# Tuning a helical minibinder against a viral protein

The target was a nucleotide modification associated domain-containing protein from a viral metagenome, possibly just one domain of it. All structures and outcomes here were computed with a prediction model, not measured.

Target sequence: MATNRTEQMKKIQADALELFSRKNADYGDAFAKYGVIGVLMRIEDKIQRSLSITKNGVNLVNDEGIRDTLLDLHNYSAMALMLLDE

The starting design was an 85-residue minibinder: SSNLSPEERRKKLRNLAKAAEILQGFAEINEWFAEKFQEKLEEAKRRGDEEEAKGYSELVEKAKRKAKAKEEQLKATLKQIAELQ

The two are predicted to dock like this:
């Protein structure tokens, strides 16, 4: 396989940074107001939205919004680390 | 309807068991969030910080609603499991 995982990570990180910059006010509320545990609750919300839980079991929600949900999870994890580093 | 083969019934039971496990986990996690935000709410009240207290009170209520919603889904899932056994 010619694809390098480091190059894949760089591309994902660039997309995540662009999303972070665009949504800074929303992330600011989660980041500033309720600490690491508040960020973890936001992460839990995103995990729930990524899953379909029905009589047919547990499945990944695979729609047009899943990529943005996963980019949000990446950014929330980074913001939790920013709070821990304070 | 109810004409599941034995193999189809076993698969449905496995799927429902997985759903029940995950629903229980989300209910427990949100109960934990409610407890942690309740502690912060009481700390804010002791400091007289009404704005902070209002914020944590809203998070407590949100976490409780999320936990209750998952508990209700879990109850329905467990009932379906019982009906198939």
């Amino acid at each position: 396989m010619a694809t390098n995982r480091t190059e894949q990570m760089k591309k994902i990180q660039a997309d995540a940074l662009e999303l972070f910059s665009r949504k800074n006010a929303d992330y600011g509320d989660a980041f500033a107001k309720y600490g690491v545990i508040g960020v973890l609750m936001r992460i839990e919300d995103k995990i729930q939205r990524s899953l379909s839980i029905t009589k047919n079991g547990v499945n990944l929600v695979n729609d047009e919004g899943i990529r943005d949900t996963l980019l949000d999870l990446h950014n929330y994890s980074a913001m939790a680390l920013m709070l821990l580093d304070e | 309807s109810s004409n599941l083969s034995p193999e189809e019934r076993r698969k449905k039971l496995r799927n429902l068991a997985k759903a029940a496990e995950i629903l229980q986990g989300f209910a427990e996690i949100n109960e934990w969030f409610a407890e942690k935000f309740q502690e912060k709410l009481e700390e804010a009240k002791r400091r007289g910080d009404e704005e902070e207290a209002k914020g944590y009170s809203e998070l407590v209520e949100k976490a409780k609603r999320k936990a209750k919603a998952k508990e209700e889904q879990l109850k329905a899932t467990l009932k379906q499991i019982a009906e198939l056994q």

Its first helix lay along the target. Binder N15, L16, I22 and L23 met the strands and loops between target I53 and V58, while binder F26 sat among target E44, I47, Q48, L51 and I53. Further along, binder N30 hydrogen-bonded to target E44, and binder W32, F33, K36 and F37 gathered around target I37.

From the second helix, binder Y56 and L59 rested on target Y34, and binder K62 and K66 formed salt bridges with the acidic patch of target E44 and D45.

Each mutant was compared with the parent sequence, meaning the best design up to that point. Replacements always refer to binder positions.

## 1. Positions 56 and 62

The first mutant combined Y to Q at position 56 with K to Q at position 62, and was expected to be a far weaker binder. Binder Y56 had rested on target Y34, while K62 had lain against target M41 and paired with D45. Losing both an aromatic ring and a positive charge may have cost too much, but the model could not place the mutant reliably, and the two effects could not be separated.

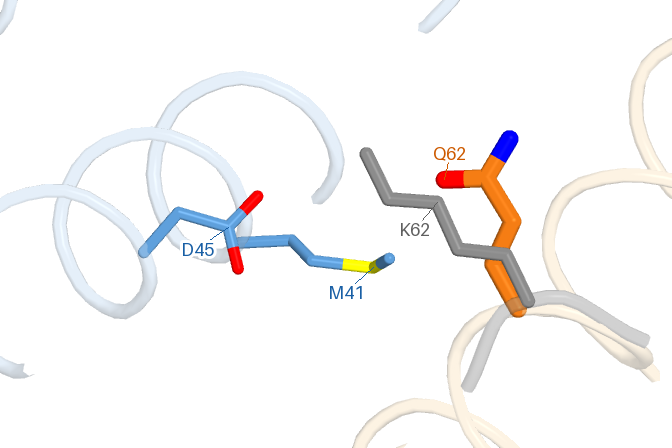
K to Q at binder position 62 near target M41 and D45, with the old side chain in gray, the new one in orange and target residues in blue. Here and below, any dashes link polar atoms that lie close in one sampled model; only those that persist from model to model count as bonds in the text.

## 2. Position 59

Replacing L to R at position 59 was predicted to be harmless, though no real gain. Arginine leaned on target Y34 as leucine had, presumably because its long hydrocarbon stem can stand in for a nonpolar side chain. Elsewhere, binder K36 lost touch with target I37. The parent sequence stayed.

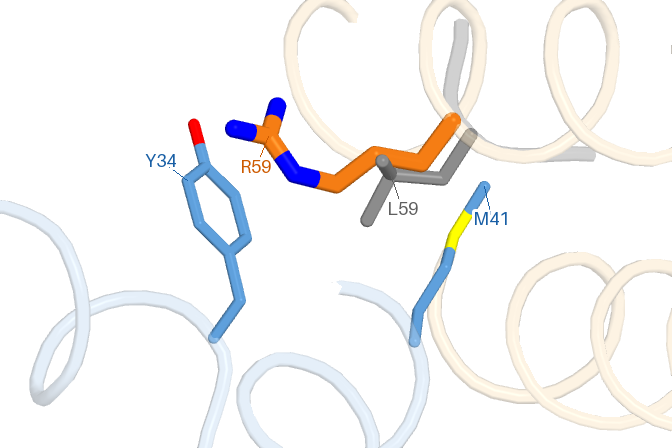
L to R at binder position 59, with target Y34 and M41.

## 3. Positions 15 and 55

For N to E at position 15 plus G to D at position 55, the predicted effect was negative. Binder N15 had nestled against target loop residues N56 and G57, which glutamate only grazed. Binder D55 reached target K33 and Y34 and formed a salt bridge with K33, but that attractive-looking charge pair was not enough to carry the mutant.

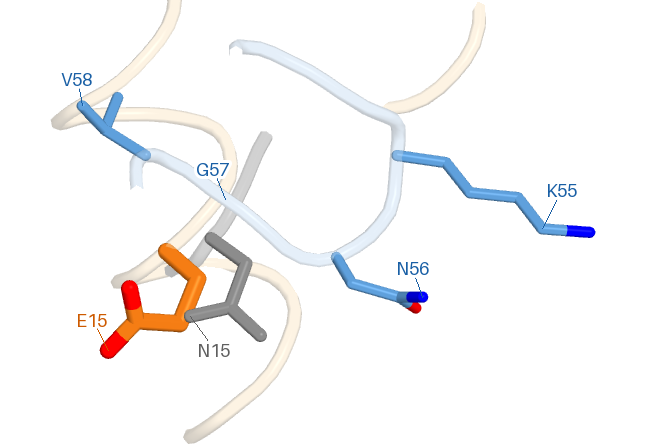
N to E at binder position 15, beside target K55, N56, G57 and V58.

## 4. Positions 26 and 37

Together, F to N at position 26 and F to Y at position 37 were predicted to be very harmful. No trustworthy arrangement of the complex emerged. Binder F26 had filled a largely nonpolar site around target I47, L51 and I53, which a small polar asparagine would probably fill poorly. Binder F37 had covered target I37, G38 and M41, where a hydroxyl might also be unwelcome.

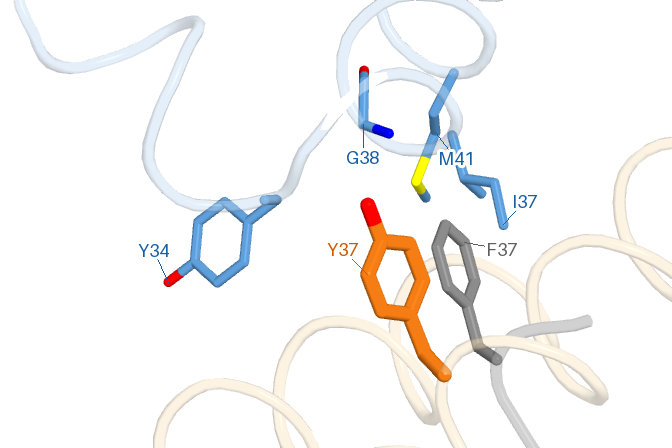
F to Y at binder position 37, with target Y34, I37, G38 and M41.

## 5. Positions 26 and 59

A mutant carrying F to Y at position 26 and L to F at position 59 was expected to be a much weaker binder. Again, its placement was too uncertain to read new contacts. Tyrosine might have pushed a hydroxyl into the greasy site of binder F26, or the new ring at 59 might have crowded target Y34.

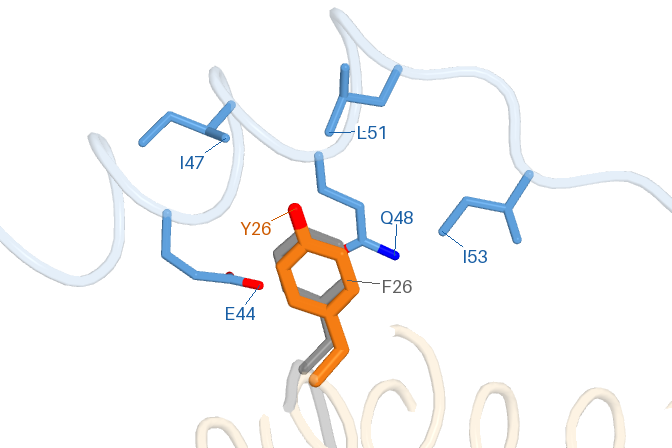
F to Y at binder position 26, among target E44, I47, Q48, L51 and I53.

## 6. Positions 30 and 55

N to R at position 30, paired with G to Q at position 55, had a negative predicted effect. Where binder N30 had hydrogen-bonded to target E44, arginine made salt bridges with E44 and D45 and a hydrogen bond to Q48. Binder Q55 reached target K33, and binder K12 and N15 gained hydrogen bonds to the target loop.

However, binder K66 lost its bridge to target E44, and binder I22 and K36 slipped off target V58 and I37. The arginine may have competed for an acid that already had a partner.

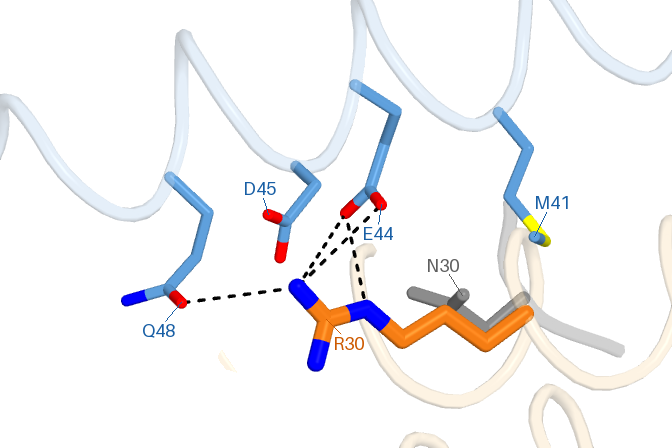
N to R at binder position 30, with target M41, E44, D45 and Q48.

## 7. Positions 18 and 80

With K to Q at position 18 and Q to E at position 80, the design was expected to be a stronger binder. Binder K18 had only brushed target V58, whereas glutamine settled against it and hydrogen-bonded to its backbone. A neutral amide suits the exposed edge of a strand. Binder position 80 remained at the fringe of target K55, though its new negative charge could also have helped. Both replacements entered the parent sequence.

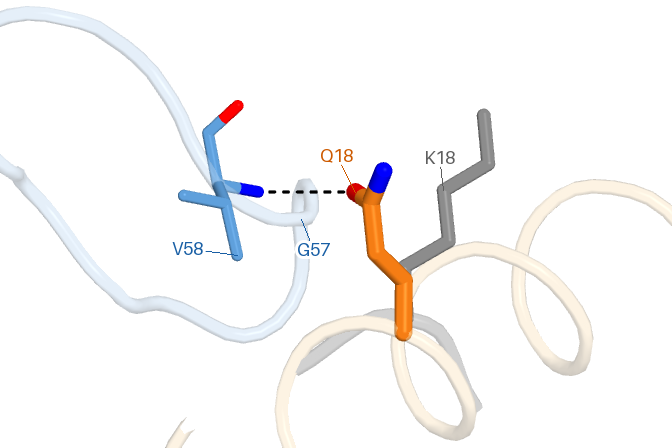
K to Q at binder position 18, next to target G57 and V58.

## 8. Positions 33 and 59

The predicted effect of F to L at position 33 with L to R at position 59 was positive. Binder F33 had spanned target I37, L40, M41 and E44, while the smaller leucine sat mainly on M41, and binder W32 now reached target L40. Binder R59 kept the contact with target Y34, added a hydrogen bond to it and extended to M41.

Since arginine alone had made little difference in mutant 2, the gain probably involved the leucine, perhaps by letting its neighbours settle closer. Both were carried forward.

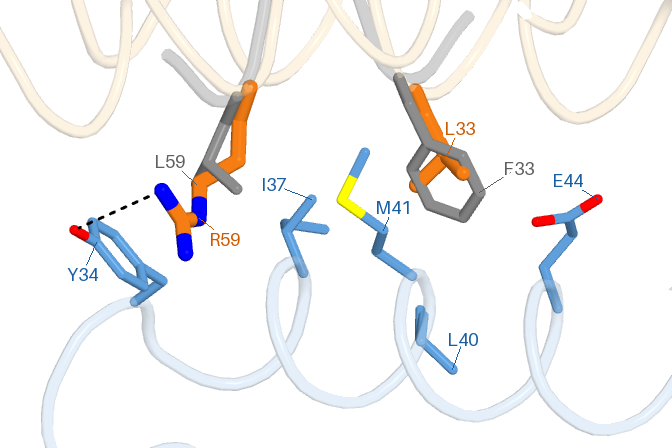
F to L at binder position 33 and L to R at position 59, with target Y34, I37, L40, M41 and E44.

## 9. Position 73

Q to Y at position 73 left predicted binding essentially unchanged. Glutamine had hardly reached target I53, and tyrosine hydrogen-bonded to its backbone. Binder N15 also gained a bond to the backbone of target N56. Such exposed bonds may do little more than replace bonds to water. The replacement was not kept.

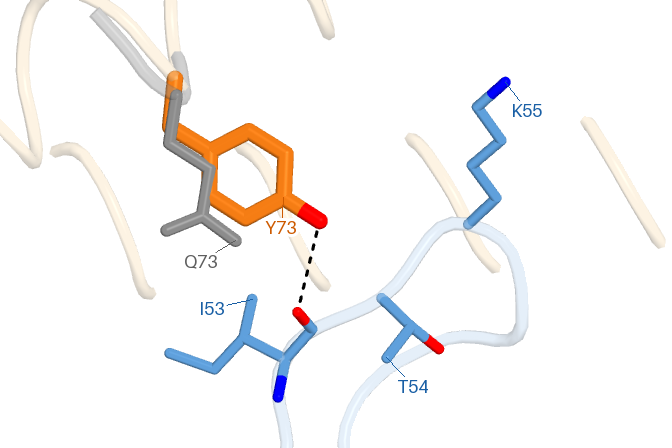
Q to Y at binder position 73, near target I53, T54 and K55.

## 10. Positions 23 and 55

Combining L to Q at position 23 with G to A at position 55 was predicted to be strongly harmful. The contacts changed surprisingly little. Binder Q23 still touched target I53, and A55, like glycine, only skimmed target Y34, although binder F37 lost contact with target G38. A polar amide is probably a poor partner for isoleucine, but the alanine could have shared the blame.

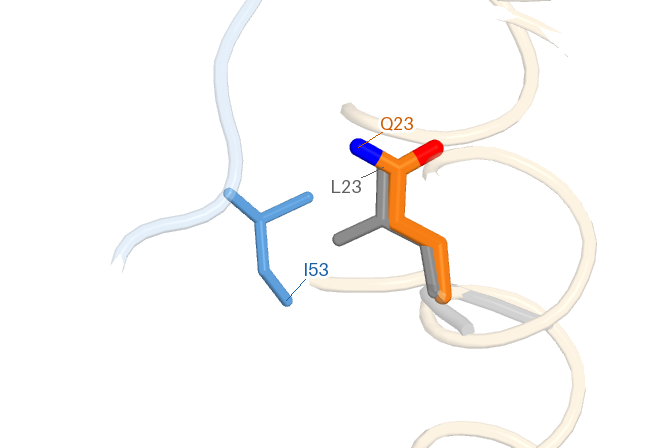
L to Q at binder position 23, against target I53.

## 11. Position 52

E to M at position 52 was predicted to be helpful. Glutamate had made no lasting contact with the target, while methionine lay across target K33 and Y34. Its flexible, nonpolar chain seemed well suited to the lysine's stem and the tyrosine's ring, extending the interface at its edge. This mutant became the parent sequence.

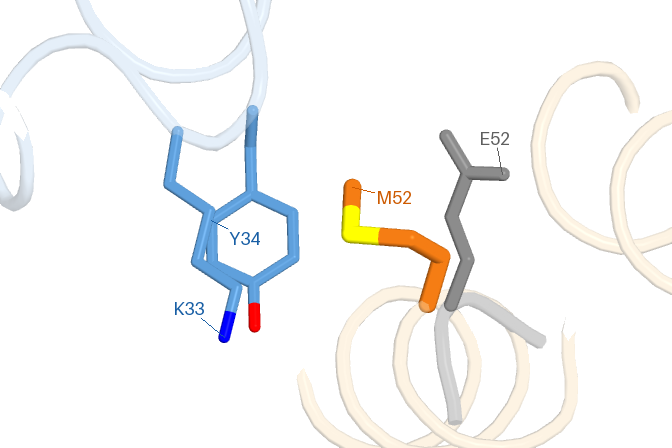
E to M at binder position 52, with target K33 and Y34.

## 12. Position 37

On its own, F to Y at position 37 had a strongly negative predicted effect. The ring still lay on target I37 and M41, but the close fit against G38 gave way to a hydrogen bond with its backbone. Glycine leaves a shallow hollow on a helix, and the hydroxyl probably crowded it or was costly to bury. This replacement may also have contributed to the result of mutant 4.

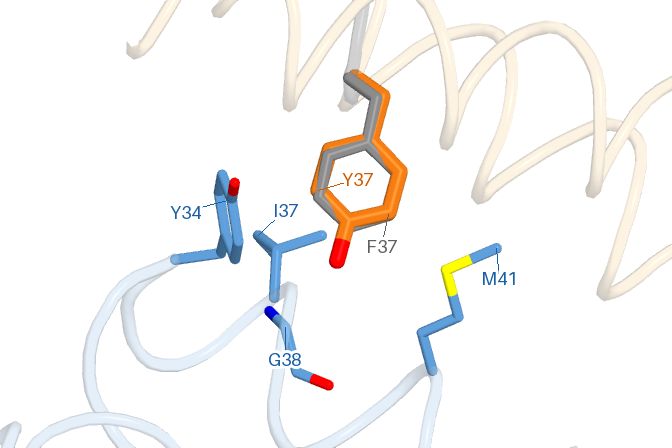
F to Y at binder position 37, facing target Y34, I37, G38 and M41.

## 13. Positions 59 and 66

R to E at position 59 and K to D at position 66 gave a mutant expected to bind far more weakly. Binder E59 held on to target Y34 but lost M41. Binder K66 had bridged target E44 and D45, and aspartate instead put a negative charge close to D45. Repulsion likely contributed, and a new hydrogen bond from binder K70 to target Q48 did not make up the loss.

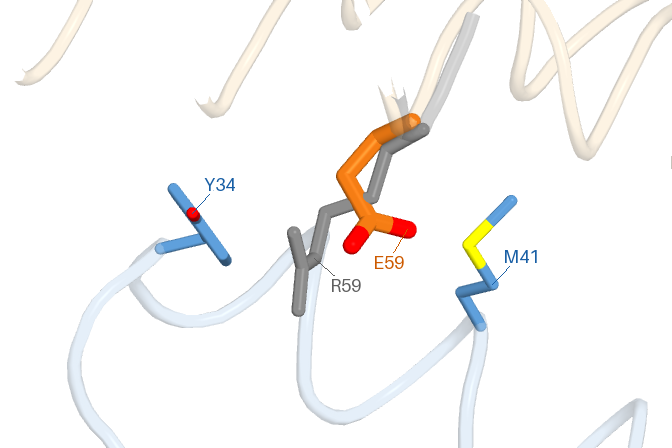
R to E at binder position 59, with target Y34 and M41.

## 14. Positions 37 and 59

The pairing of F to V at position 37 and R to L at position 59 was predicted to be roughly neutral. Valine kept only the contact with target I37, but binder L33 now reached that residue too. Binder L59 covered target Y34 and M41 as arginine had. In this combination, at least, a smaller nonpolar residue at 37 was tolerated. The parent sequence was retained.

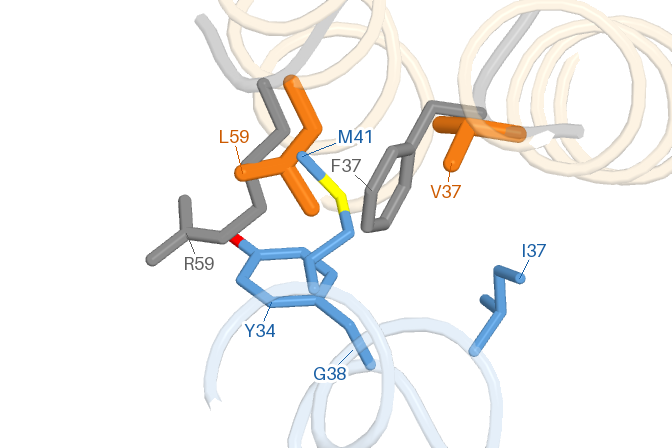
F to V at binder position 37 and R to L at position 59, with target Y34, I37, G38 and M41.

## 15. Position 12

Predicted binding hardly moved with K to R at position 12. Lysine had no stable partner, while arginine lay against target K55. That also brought positive charges together, which may have cancelled any benefit. Lysine stayed.

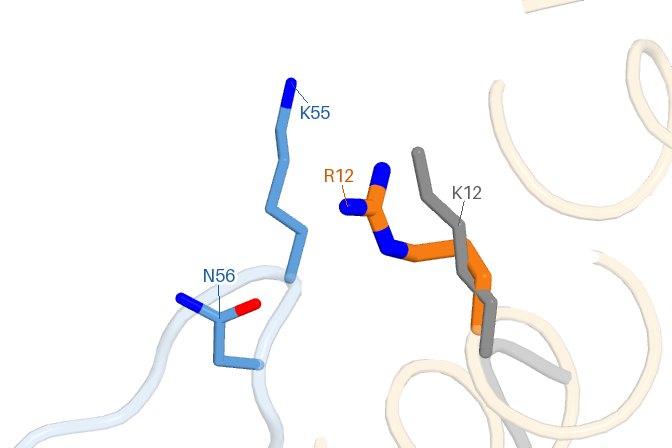
K to R at binder position 12, near target K55 and N56.

## 16. Position 55

G to F at position 55 was predicted to be harmful. Glycine had scarcely touched target Y34, and the new ring pressed against both K33 and Y34. Binder K40 gained a contact with target I37, but binder M52, Y56 and R59 all lost theirs with Y34. The ring apparently displaced a useful cluster. Every mutant that replaced this glycine fared worse, although only this one tested the position alone.

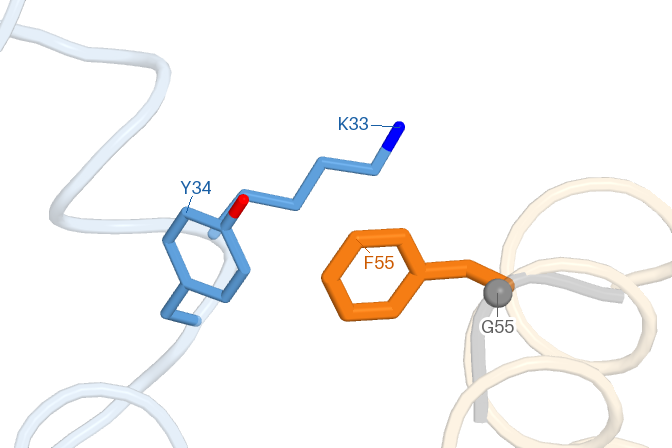
G to F at binder position 55, with target K33 and Y34.

## 17. Positions 52 and 59

A mutant with M to L at position 52 and R to V at position 59 was expected to be a weaker binder. Binder L52 lost target K33 and only grazed Y34, suggesting that methionine's reach mattered. Binder V59 still met target Y34 and M41, though valine is less comfortable in a helix. Binder L33 and K36 also lost contact with target E44 and I37, respectively.

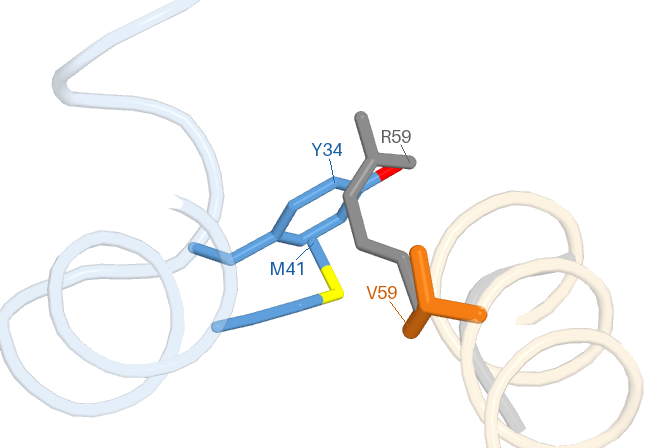
R to V at binder position 59, with target Y34 and M41.

## What this target wants

The best design overall was mutant 11: SSNLSPEERRKKLRNLAQAAEILQGFAEINEWLAEKFQEKLEEAKRRGDEEMAKGYSERVEKAKRKAKAKEEQLKATLKEIAELQ

It carried K to Q at position 18, F to L at 33, E to M at 52, L to R at 59 and Q to E at 80. It was expected to be a far stronger binder than the starting design, and its interface was modelled with confidence. In that model, binder E80 formed a salt bridge with target K55, and binder E51 with target K33.

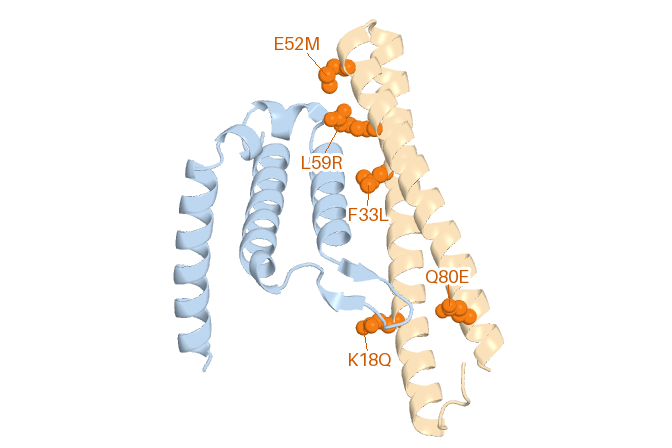
The final complex, with the target in pale blue, the binder in pale orange and side chains that differ from the start as orange spheres.

The predictions favored a nonpolar core, with binder L23 and F26 against the region around target I53, and binder L33 and F37 along the helix bearing target I37 and M41. Around target Y34, they favored a long, flexible methionine at binder position 52, tyrosine at 56, arginine or leucine at 59, and glycine at 55 to leave room.

Among polar contacts, they favored binder Q18 at the backbone of target V58, with N15 on the neighbouring loop. The acidic patch of target E44 and D45 appeared best served by binder N30 and the lysines at 62 and 66. Many of these preferences came from paired replacements and remain tentative.

The predictions argued most directly against a hydroxyl at binder position 37 and bulk at 55, and less directly against polar groups at 23 or 26 and negative charge at 66. An extra hydrogen bond or salt bridge was no guarantee of better predicted binding, especially when existing packing was disturbed.